The target is an archaeal protein annotated as an antibiotic biosynthesis monooxygenase, and the binder was a nanobody of 120 residues. The site combined a helical stretch, part of a sheet and an adjoining loop.

Target sequence: MTITLIATMSIREGMMEDAKKALKEGVPKVLANEPGLLEYSPHTVGGKGNENLIIFYEIYKDQEAQKIHGENQRKFDFMHTFGRYVDRNVPVDFKFCSKIL

Starting nanobody: QVKLQQSGGGLVQPGGSLRLSCAASESVSSIFIEGWYRQAPGNQRELVATIYNGVLPNYADSVKGRFTISRDNAKNTVYLQMNNLEPGDTAVYYCNLKLLSRERLSPPYWGQGTQVTVSS

Here is the predicted structure of the unmutated complex.
């Protein structure tokens, strides 16, 4: 069964463009290396007060795909590079989702 | 069952440094969140720092710039480096570990606690 979640990250003041650049370079490489990662798409969030938010919409084929993603995230340079721009006062938030249809 | 073993506390003078360690009994292959919390007598347990999957740290305002959370993946150990300690940092420090499962974050696994005393 697939696993669906939304992860929300806050970006440090003034660093959104650097964060976007890192995501544009790194996310396609993550997707290319992880066939079990069915969806991995970062989005900005519209509306006043949301200027520093990025959400990741994530779908894993199964729990094994999620474990592989976690291992790769710990060992590959992408998340360390992108992580420089993440606000260190706001923890990552998770919403665990179930399809209605 | 993952067990967490803490070490590294003690008595230190103001301005001093300590490094706390929290070793997991086995490697964890899923995505995880590790944290350090502290509790002074008569107070609620408060968050000190967390680290998402060993890579994204987060800090309480009261310790920002003085404390650093980090992880050694090979040793399955999370650390809290505490610099410029103040008497207000005196507390029992607890580490925890939460696993990201299919449908939720797991309930936390807690370490046994480590006393840190900063005496003037």
């Amino acid at each position: 069964m697939t696993i669906t979640l939304i992860a929300t990250m806050s970006i440090r003041e003034g660093m959104m463009e650097d964060a976007k650049k890192a995501l544009k370079e790194g996310v396609p490489k993550v997707l290319a290396n992880e066939p079990g990662l069915l969806e991995y798409s970062p989005h900005t969030v519209g509306g006043k007060g949301n200027e520093n938010l990025i959400i990741f919409y994530e779908i894993y084929k199964d729990q094994e795909a999620q474990k592989i993603h976690g291992e790769n995230q710990r060992k590959f340079d992408f998340m360390h590079t992108f992580g420089r721009y993440v606000d260190r006062n706001v923890p990552v938030d998770f919403k665990f989702c179930s399809k209605i249809l | 069952q993952v067990k967490l073993q803490q070490s590294g506390g003690g008595l230190v003078q103001p301005g001093g440094s300590l490094r706390l360690s929290c070793a997991a009994s086995e490697s964890v292959s899923s995505i995880f969140i590790e944290g350090w919390y502290r509790q002074a007598p008569g107070n609620q347990r408060e968050l000190v720092a967390t680290i998402y999957n060993g890579v994204l740290p987060n800090y309480a305002d009261s310790v920002k710039g003085r404390f650093t959370i980090s992880r050694d993946n090979a040793k399955n150990t999370v650390y809290l480096q505490m610099n410029n300690l103040e008497p207000g940092d005196t507390a029992v420090y607890y580490c925890n570990l939460k696993l990201l499962s299919r449908e939720r974050l797991s309930p936390p696994y807690w370490g046994q606690g480590t006393q840190v005393t900063v005496s003037s």

Residues are numbered sequentially along each chain, without an antibody numbering scheme. All structures and binding outcomes here came from computation, and none was measured.

At the start, the nanobody's CDR1 lay against target Gly70, Arg74 and Phe94. CDR2 reached from target Gln73 across Met79 and His80 to the loop around Arg88, while CDR3 met target Phe96 and the N-terminus. Each trial edited the template, meaning the best nanobody so far, and was compared with it.

The first trial changed serine 29 to threonine, serine 30 to lysine and arginine 102 to leucine, and the variant was predicted to bind far worse. No reliable pose emerged. Binder Ser30 had made a backbone hydrogen bond to target Arg74, so lysine may have brought like charges together. The leucine also replaced an arginine that had bonded to the backbone of target Met1.

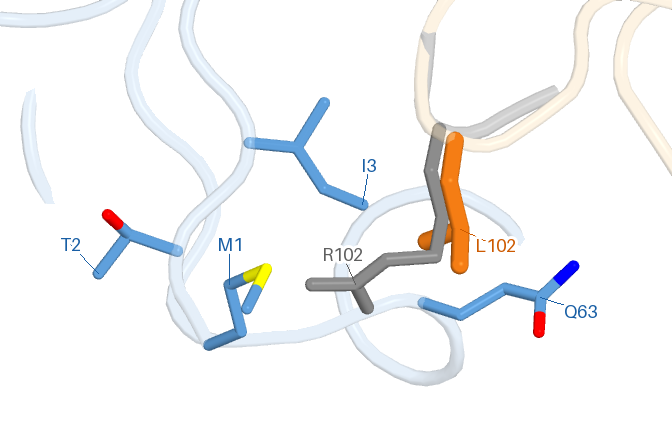
Arginine 102 to leucine near target Met1, Ile3 and Gln63, with the old side chain gray, the new one orange and target residues blue. Here and below, any dashes link polar atoms that lie close in one sampled model; the text counts only contacts that most of the models share.

With valine 55 to threonine, leucine 100 to isoleucine and serine 101 to lysine, trial 2 was predicted to bind far worse. Binder Val55 had rested against target Met79 and His80, and Leu100 against target Phe94 and Phe96. Threonine's hydroxyl may have suited a partly greasy patch poorly, but without a dependable pose the cause stayed open.

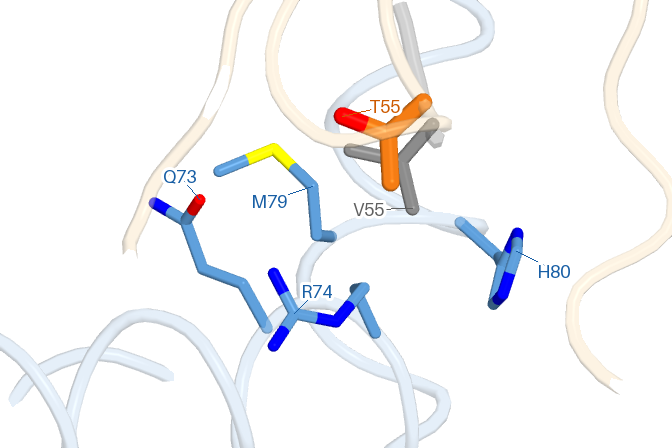
Valine 55 to threonine beside target Met79 and His80.

Trial 3 combined isoleucine 33 to glycine, tyrosine 52 to glycine and valine 55 to aspartate. It was predicted to bind far worse and could not be placed with confidence. Binder Ile33 and Tyr52 had both covered target Phe94, with the tyrosine also touching Val92 and hydrogen bonding to Gln73. Glycines would strip that cover away, while aspartate would put a charge beside target Met79.

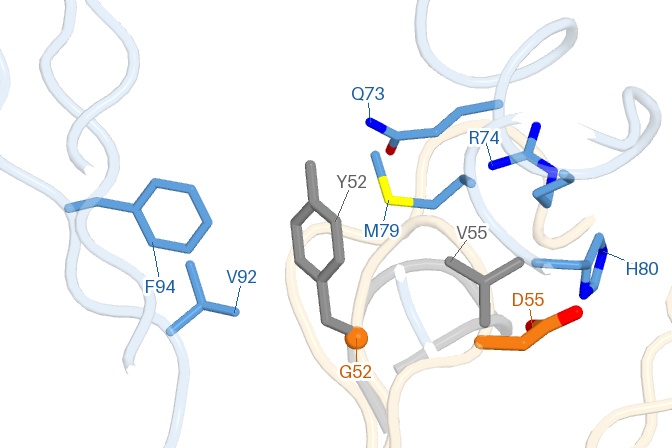
Tyrosine 52 to glycine and valine 55 to aspartate, overlaid on the template's pose near target Gln73, Met79 and Phe94.

Isoleucine 33 to leucine, leucine 100 to isoleucine and glutamate 103 to aspartate made trial 4, which was predicted to bind worse. Binder Ile100 kept both target phenylalanines, and position 103 stayed peripheral, but Leu33 lost its hold on target Phe94. Isoleucine and leucine differ only in branching, so side-chain shape at 33 may have mattered.

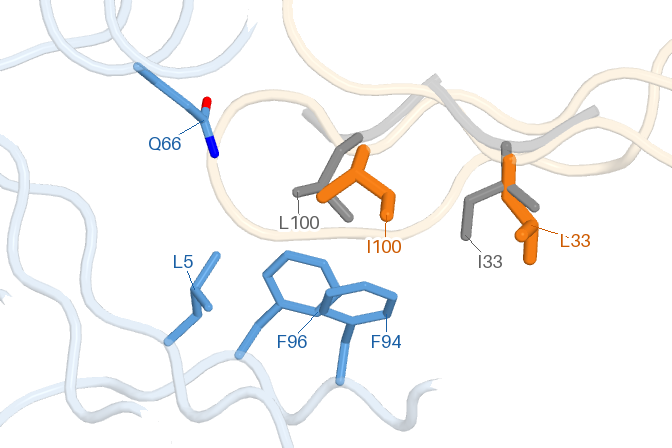
Leucine 100 to isoleucine and isoleucine 33 to leucine near target Phe94 and Phe96.

Trial 5 paired serine 29 to threonine with arginine 102 to leucine and was predicted to bind worse. Binder Thr29 gained contact with target Lys67, but Leu102 gave up the arginine's hydrogen bond to target Met1 and its packing with Ile3 and Gln63. This was trial 1 without the lysine at 30, which suggested that the lysine had deepened that earlier loss.

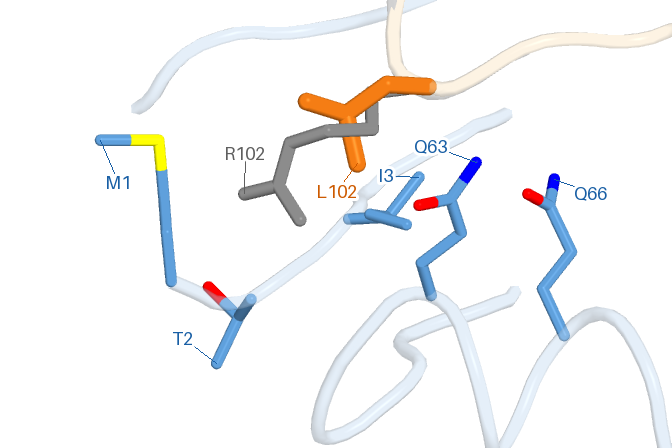
Arginine 102 to leucine among target Met1, Ile3, Gln63 and Gln66.

In trial 6, phenylalanine 32 to isoleucine and proline 57 to isoleucine gave a variant predicted to bind far worse, with no trustworthy pose. Binder Phe32 had lain against target Arg74, a favorable partner for an aromatic ring. Pro57 had only grazed target Arg88, though its rigidity may have helped shape CDR2.

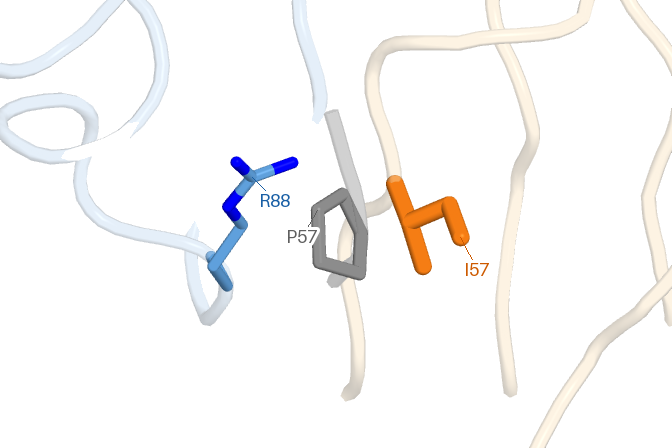
Proline 57 to isoleucine beside target Arg88.

Trial 7 introduced tyrosine 52 to valine, proline 57 to tyrosine and asparagine 58 to tryptophan, and was predicted to bind far worse. Again the placement was uncertain. Valine lacked the tyrosine's reach and hydroxyl, and tryptophan probably crowded the target backbone from Arg88 to Val90, where binder Asn58 had hydrogen bonded.

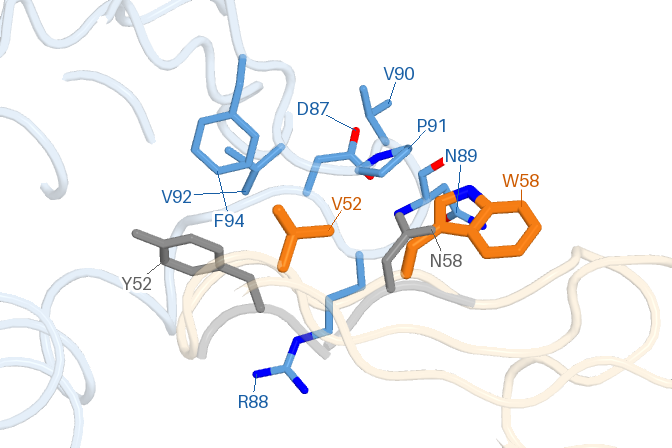
Asparagine 58 to tryptophan and tyrosine 52 to valine, overlaid on the template's pose near target Arg88 to Val92 and Phe94.

For trial 8, the edits were isoleucine 31 to leucine, asparagine 53 to leucine and leucine 100 to phenylalanine, and predicted binding was about the same. Binder Leu31 added contacts with target Gln66 and His69, and Phe100 reached target Leu5. However, Leu53 could not make the asparagine's hydrogen bonds to target Gly70, Gln73 and Arg74, and binder Tyr52 lost its bond to Gln73. The extra packing may have offset those polar losses.

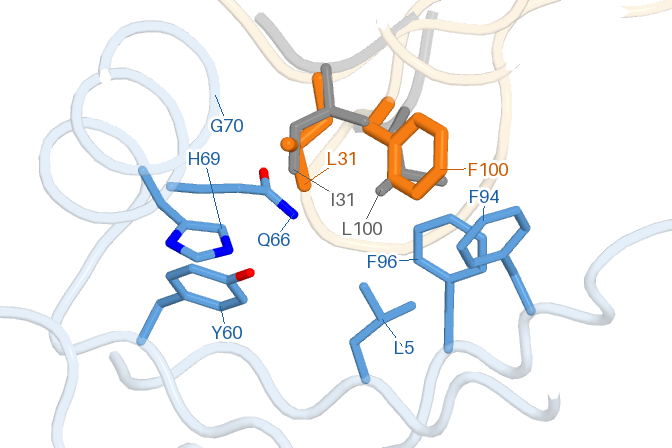
Isoleucine 31 to leucine and leucine 100 to phenylalanine near target Leu5, His69, Gly70 and Phe96.

Leucine 56 to isoleucine and arginine 102 to serine, in trial 9, also left predicted binding essentially unchanged. Binder Ile56 traded target Met79 for Val86 while keeping Met9 and Gly83. Ser102 retained only target Ile3, so the arginine's wider contacts appeared dispensable. The starting nanobody remained the template.

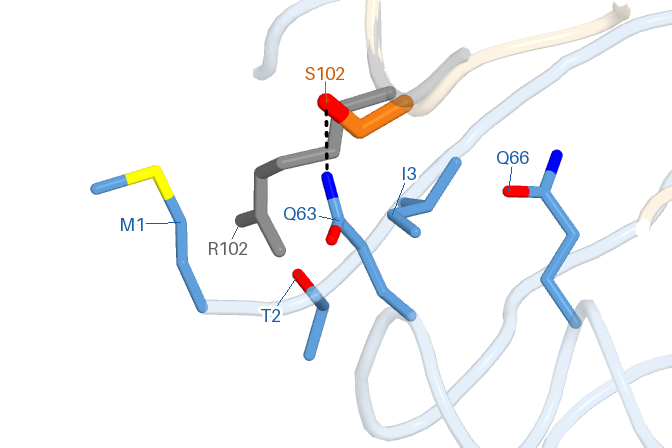
Arginine 102 to serine near target Met1, Ile3 and Gln63.

Trial 10 changed asparagine 58 to serine and arginine 102 to glycine, and was predicted to bind better. Binder Ser58 kept contact with target Pro91 but lost the hydrogen bonds to the loop backbone, and Gly102 merely brushed target Ile3 and Gln63. These losses did not explain the gain, though smaller residues may have let the loops settle more comfortably. Both edits entered the template.

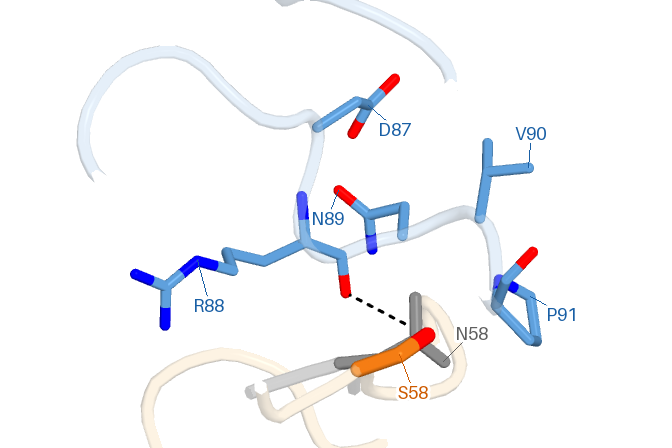
Asparagine 58 to serine against the target loop from Asp87 to Pro91.

With asparagine 53 to glutamine and leucine 100 to valine, trial 11 was predicted to bind about as well as the new template. Binder Gln53 still bonded to target Gln73 but lost Gly70 and Arg74, and binder Tyr52 let go of Gln73. Val100 preserved the leucine's backbone bond to target Gln63 and its packing with Gln66 and Phe96, so a smaller hydrophobic residue seemed sufficient.

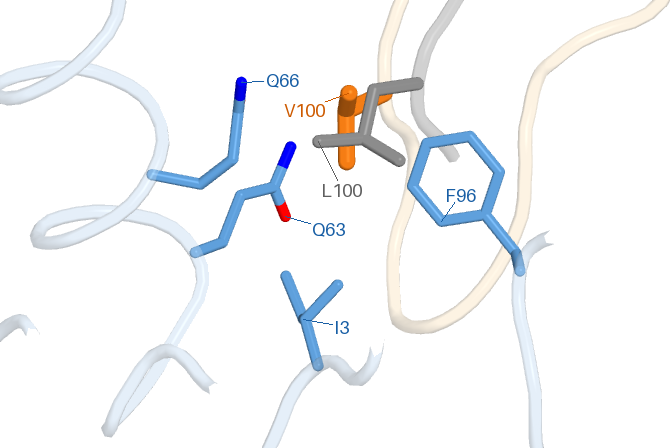
Leucine 100 to valine near target Gln63, Gln66 and Phe96.

Trial 12 brought together valine 28 to proline, tyrosine 59 to tryptophan and arginine 104 to tyrosine, and was predicted to bind worse. Binder Trp59 kept the backbone bonds to target Arg88 and Asn89 and added packing with Arg88, although binder Ser58 lost target Pro91. Positions 28 and 104 stayed marginal, and the contacts offered no clear cause.

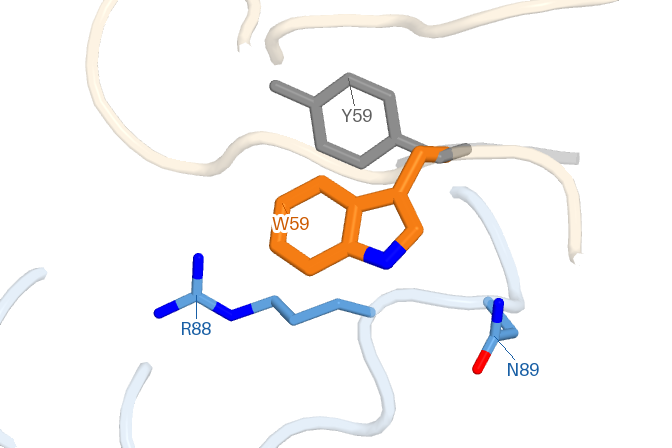
Tyrosine 59 to tryptophan beside target Arg88 and Asn89.

Serine 29 to aspartate, leucine 100 to valine and glutamate 103 to aspartate formed trial 13, a variant predicted to bind better. Binder Asp29 added a salt bridge to target Lys67, which the serine had only touched. Val100 kept target Phe96 but lost Gln63 and Gln66, and Asp103 withdrew from target Met1. The charge pair was a plausible source of the gain, though it was never tested alone. All three edits were carried forward.

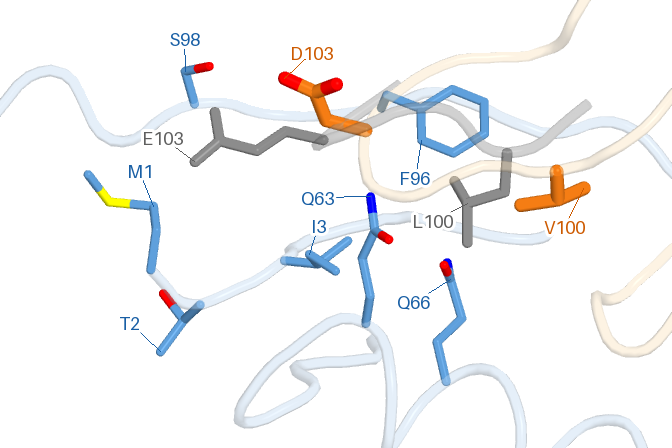
Leucine 100 to valine and glutamate 103 to aspartate near target Met1, Ile3, Gln66 and Phe96.

In trial 14, serine 30 to asparagine, isoleucine 33 to valine and lysine 98 to arginine were together predicted to bind worse. Binder Asn30 lost the backbone bond to target Arg74, Val33 lost target Phe94, and position 98 made no lasting contact before or after. Binder Phe32 shifted from Arg74 toward the target's phenylalanines. As in trial 4, replacing Ile33 coincided with losing its contact.

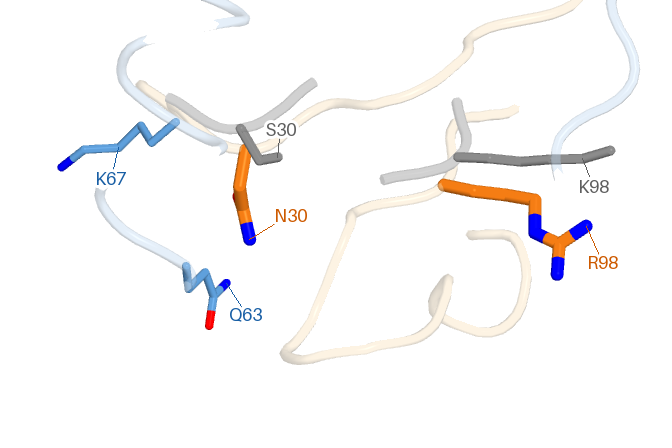
Serine 30 to asparagine and lysine 98 to arginine, with target Gln63 and Lys67.

Trial 15 changed tyrosine 52 to lysine and leucine 56 to isoleucine. The variant was predicted to bind far worse and yielded no convincing pose. Isoleucine at 56 had been tolerated in trial 9, so the likelier cause was the lysine, which would put a charge where the ring had covered target Val92 and Phe94.

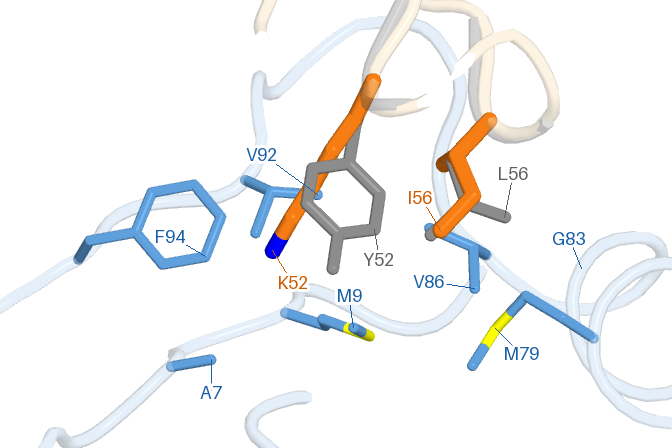
Tyrosine 52 to lysine and leucine 56 to isoleucine, overlaid on the template's pose near target Met9, Met79, Val92 and Phe94.

Arginine 104 to lysine and leucine 105 to glutamate, in trial 16, were predicted to bind worse. Binder position 104 remained at the fringe, and Glu105 still touched target Phe96 as the leucine had. A carboxylate was probably a poorer partner for that nonpolar ring, even with the contact intact.

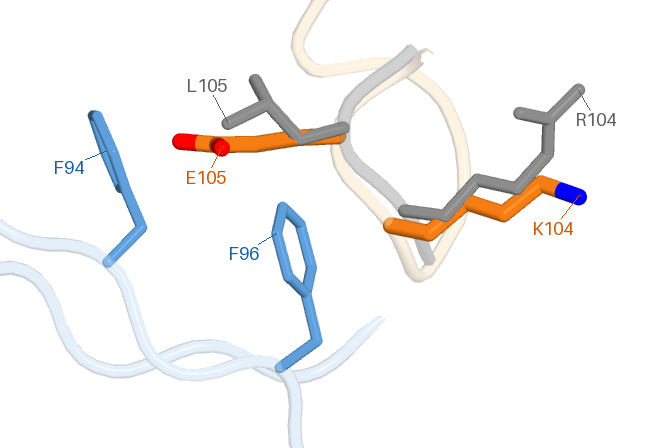
Leucine 105 to glutamate and arginine 104 to lysine near target Phe94 and Phe96.

Trial 17 combined threonine 50 to proline, serine 101 to alanine and arginine 104 to glycine, and was predicted to bind worse. Binder Pro50 pressed closer to target Pro91, while positions 101 and 104 stayed at the edge of the interface. The contacts did not account for the decline, although proline and glycine can both alter backbone shape.

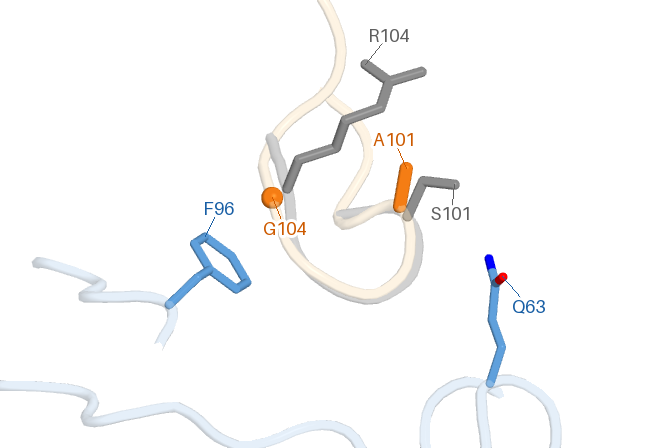
Serine 101 to alanine and arginine 104 to glycine near target Gln63 and Phe96.

With glycine 102 to isoleucine and arginine 104 to phenylalanine, trial 18 was predicted to bind far worse. Binder Ile102 met target Ile3 and Gln63 but lost the glycine's backbone hydrogen bond to target Gln66, and Phe104 only skimmed target Phe96. Together with the leucine trials, this suggested that a branched hydrophobic side chain fitted position 102 poorly.

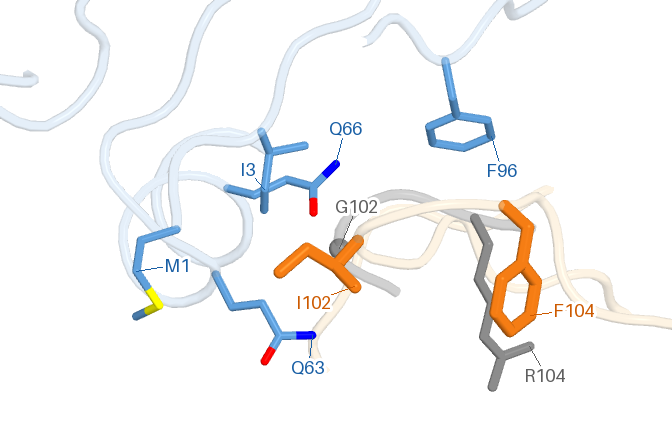
Glycine 102 to isoleucine and arginine 104 to phenylalanine near target Ile3, Gln63, Gln66 and Phe96.

Trial 19 paired serine 30 to asparagine with glutamate 34 to asparagine and was predicted to bind better. Binder Asn30 kept the backbone bond to target Arg74 this time, and position 34 had no persistent target contact in either form. The contacts left the gain unexplained, though removing a charge next to binder Ile33 may have helped indirectly. Both edits were kept.

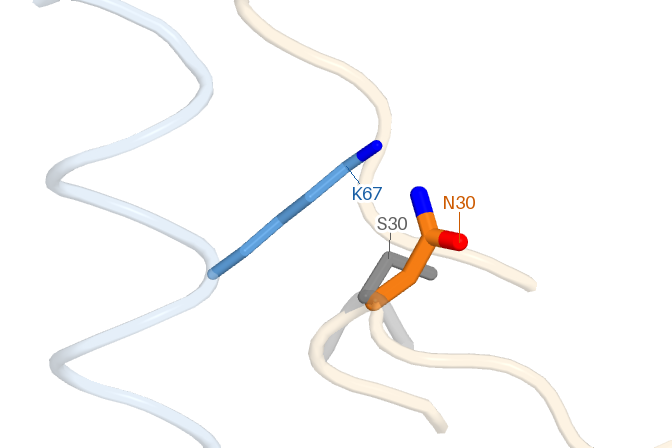
Serine 30 to asparagine near target Lys67.

That variant was the best overall, predicted to bind far better than the start and with a confidently modelled interface. It carried Asp29, Asn30, Asn34, Ser58, Val100, Gly102 and Asp103.

Final nanobody: QVKLQQSGGGLVQPGGSLRLSCAASESVDNIFINGWYRQAPGNQRELVATIYNGVLPSYADSVKGRFTISRDNAKNTVYLQMNNLEPGDTAVYYCNLKLVSGDRLSPPYWGQGTQVTVSS

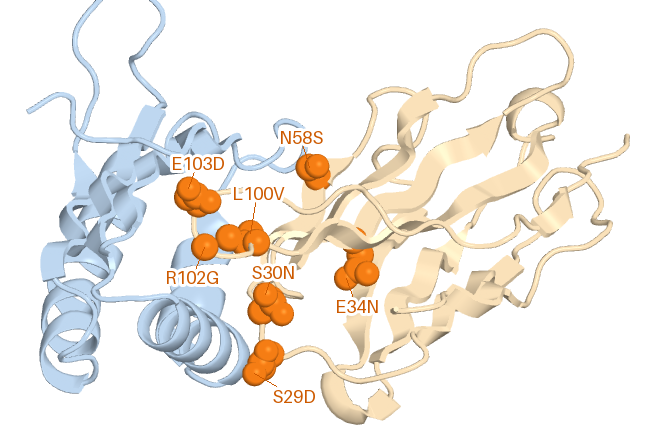
The final complex, with the target pale blue, the binder pale orange and side chains that differ from the start as orange spheres.

Because edits always came in groups, the lessons for single positions are inferences. The predictions favored hydrophobic cover for the target's nonpolar surface: binder Ile33 and Tyr52 against Phe94, Val55 and Leu56 around Met79, and Leu105 with a nonpolar residue at 100 against Phe96. Around that core, they favored an acid at binder 29 facing target Lys67, Phe32 beside target Arg74, and the backbone bond from binder 59 to target Arg88. Small residues suited binder positions 58 and 102, and neutral asparagines suited 30 and 34. The predictions argued against replacing binder Ile33, Tyr52 or Pro57, and against polar or charged residues at 55, glutamate at 105, lysine at 30 and branched hydrophobic side chains at 102.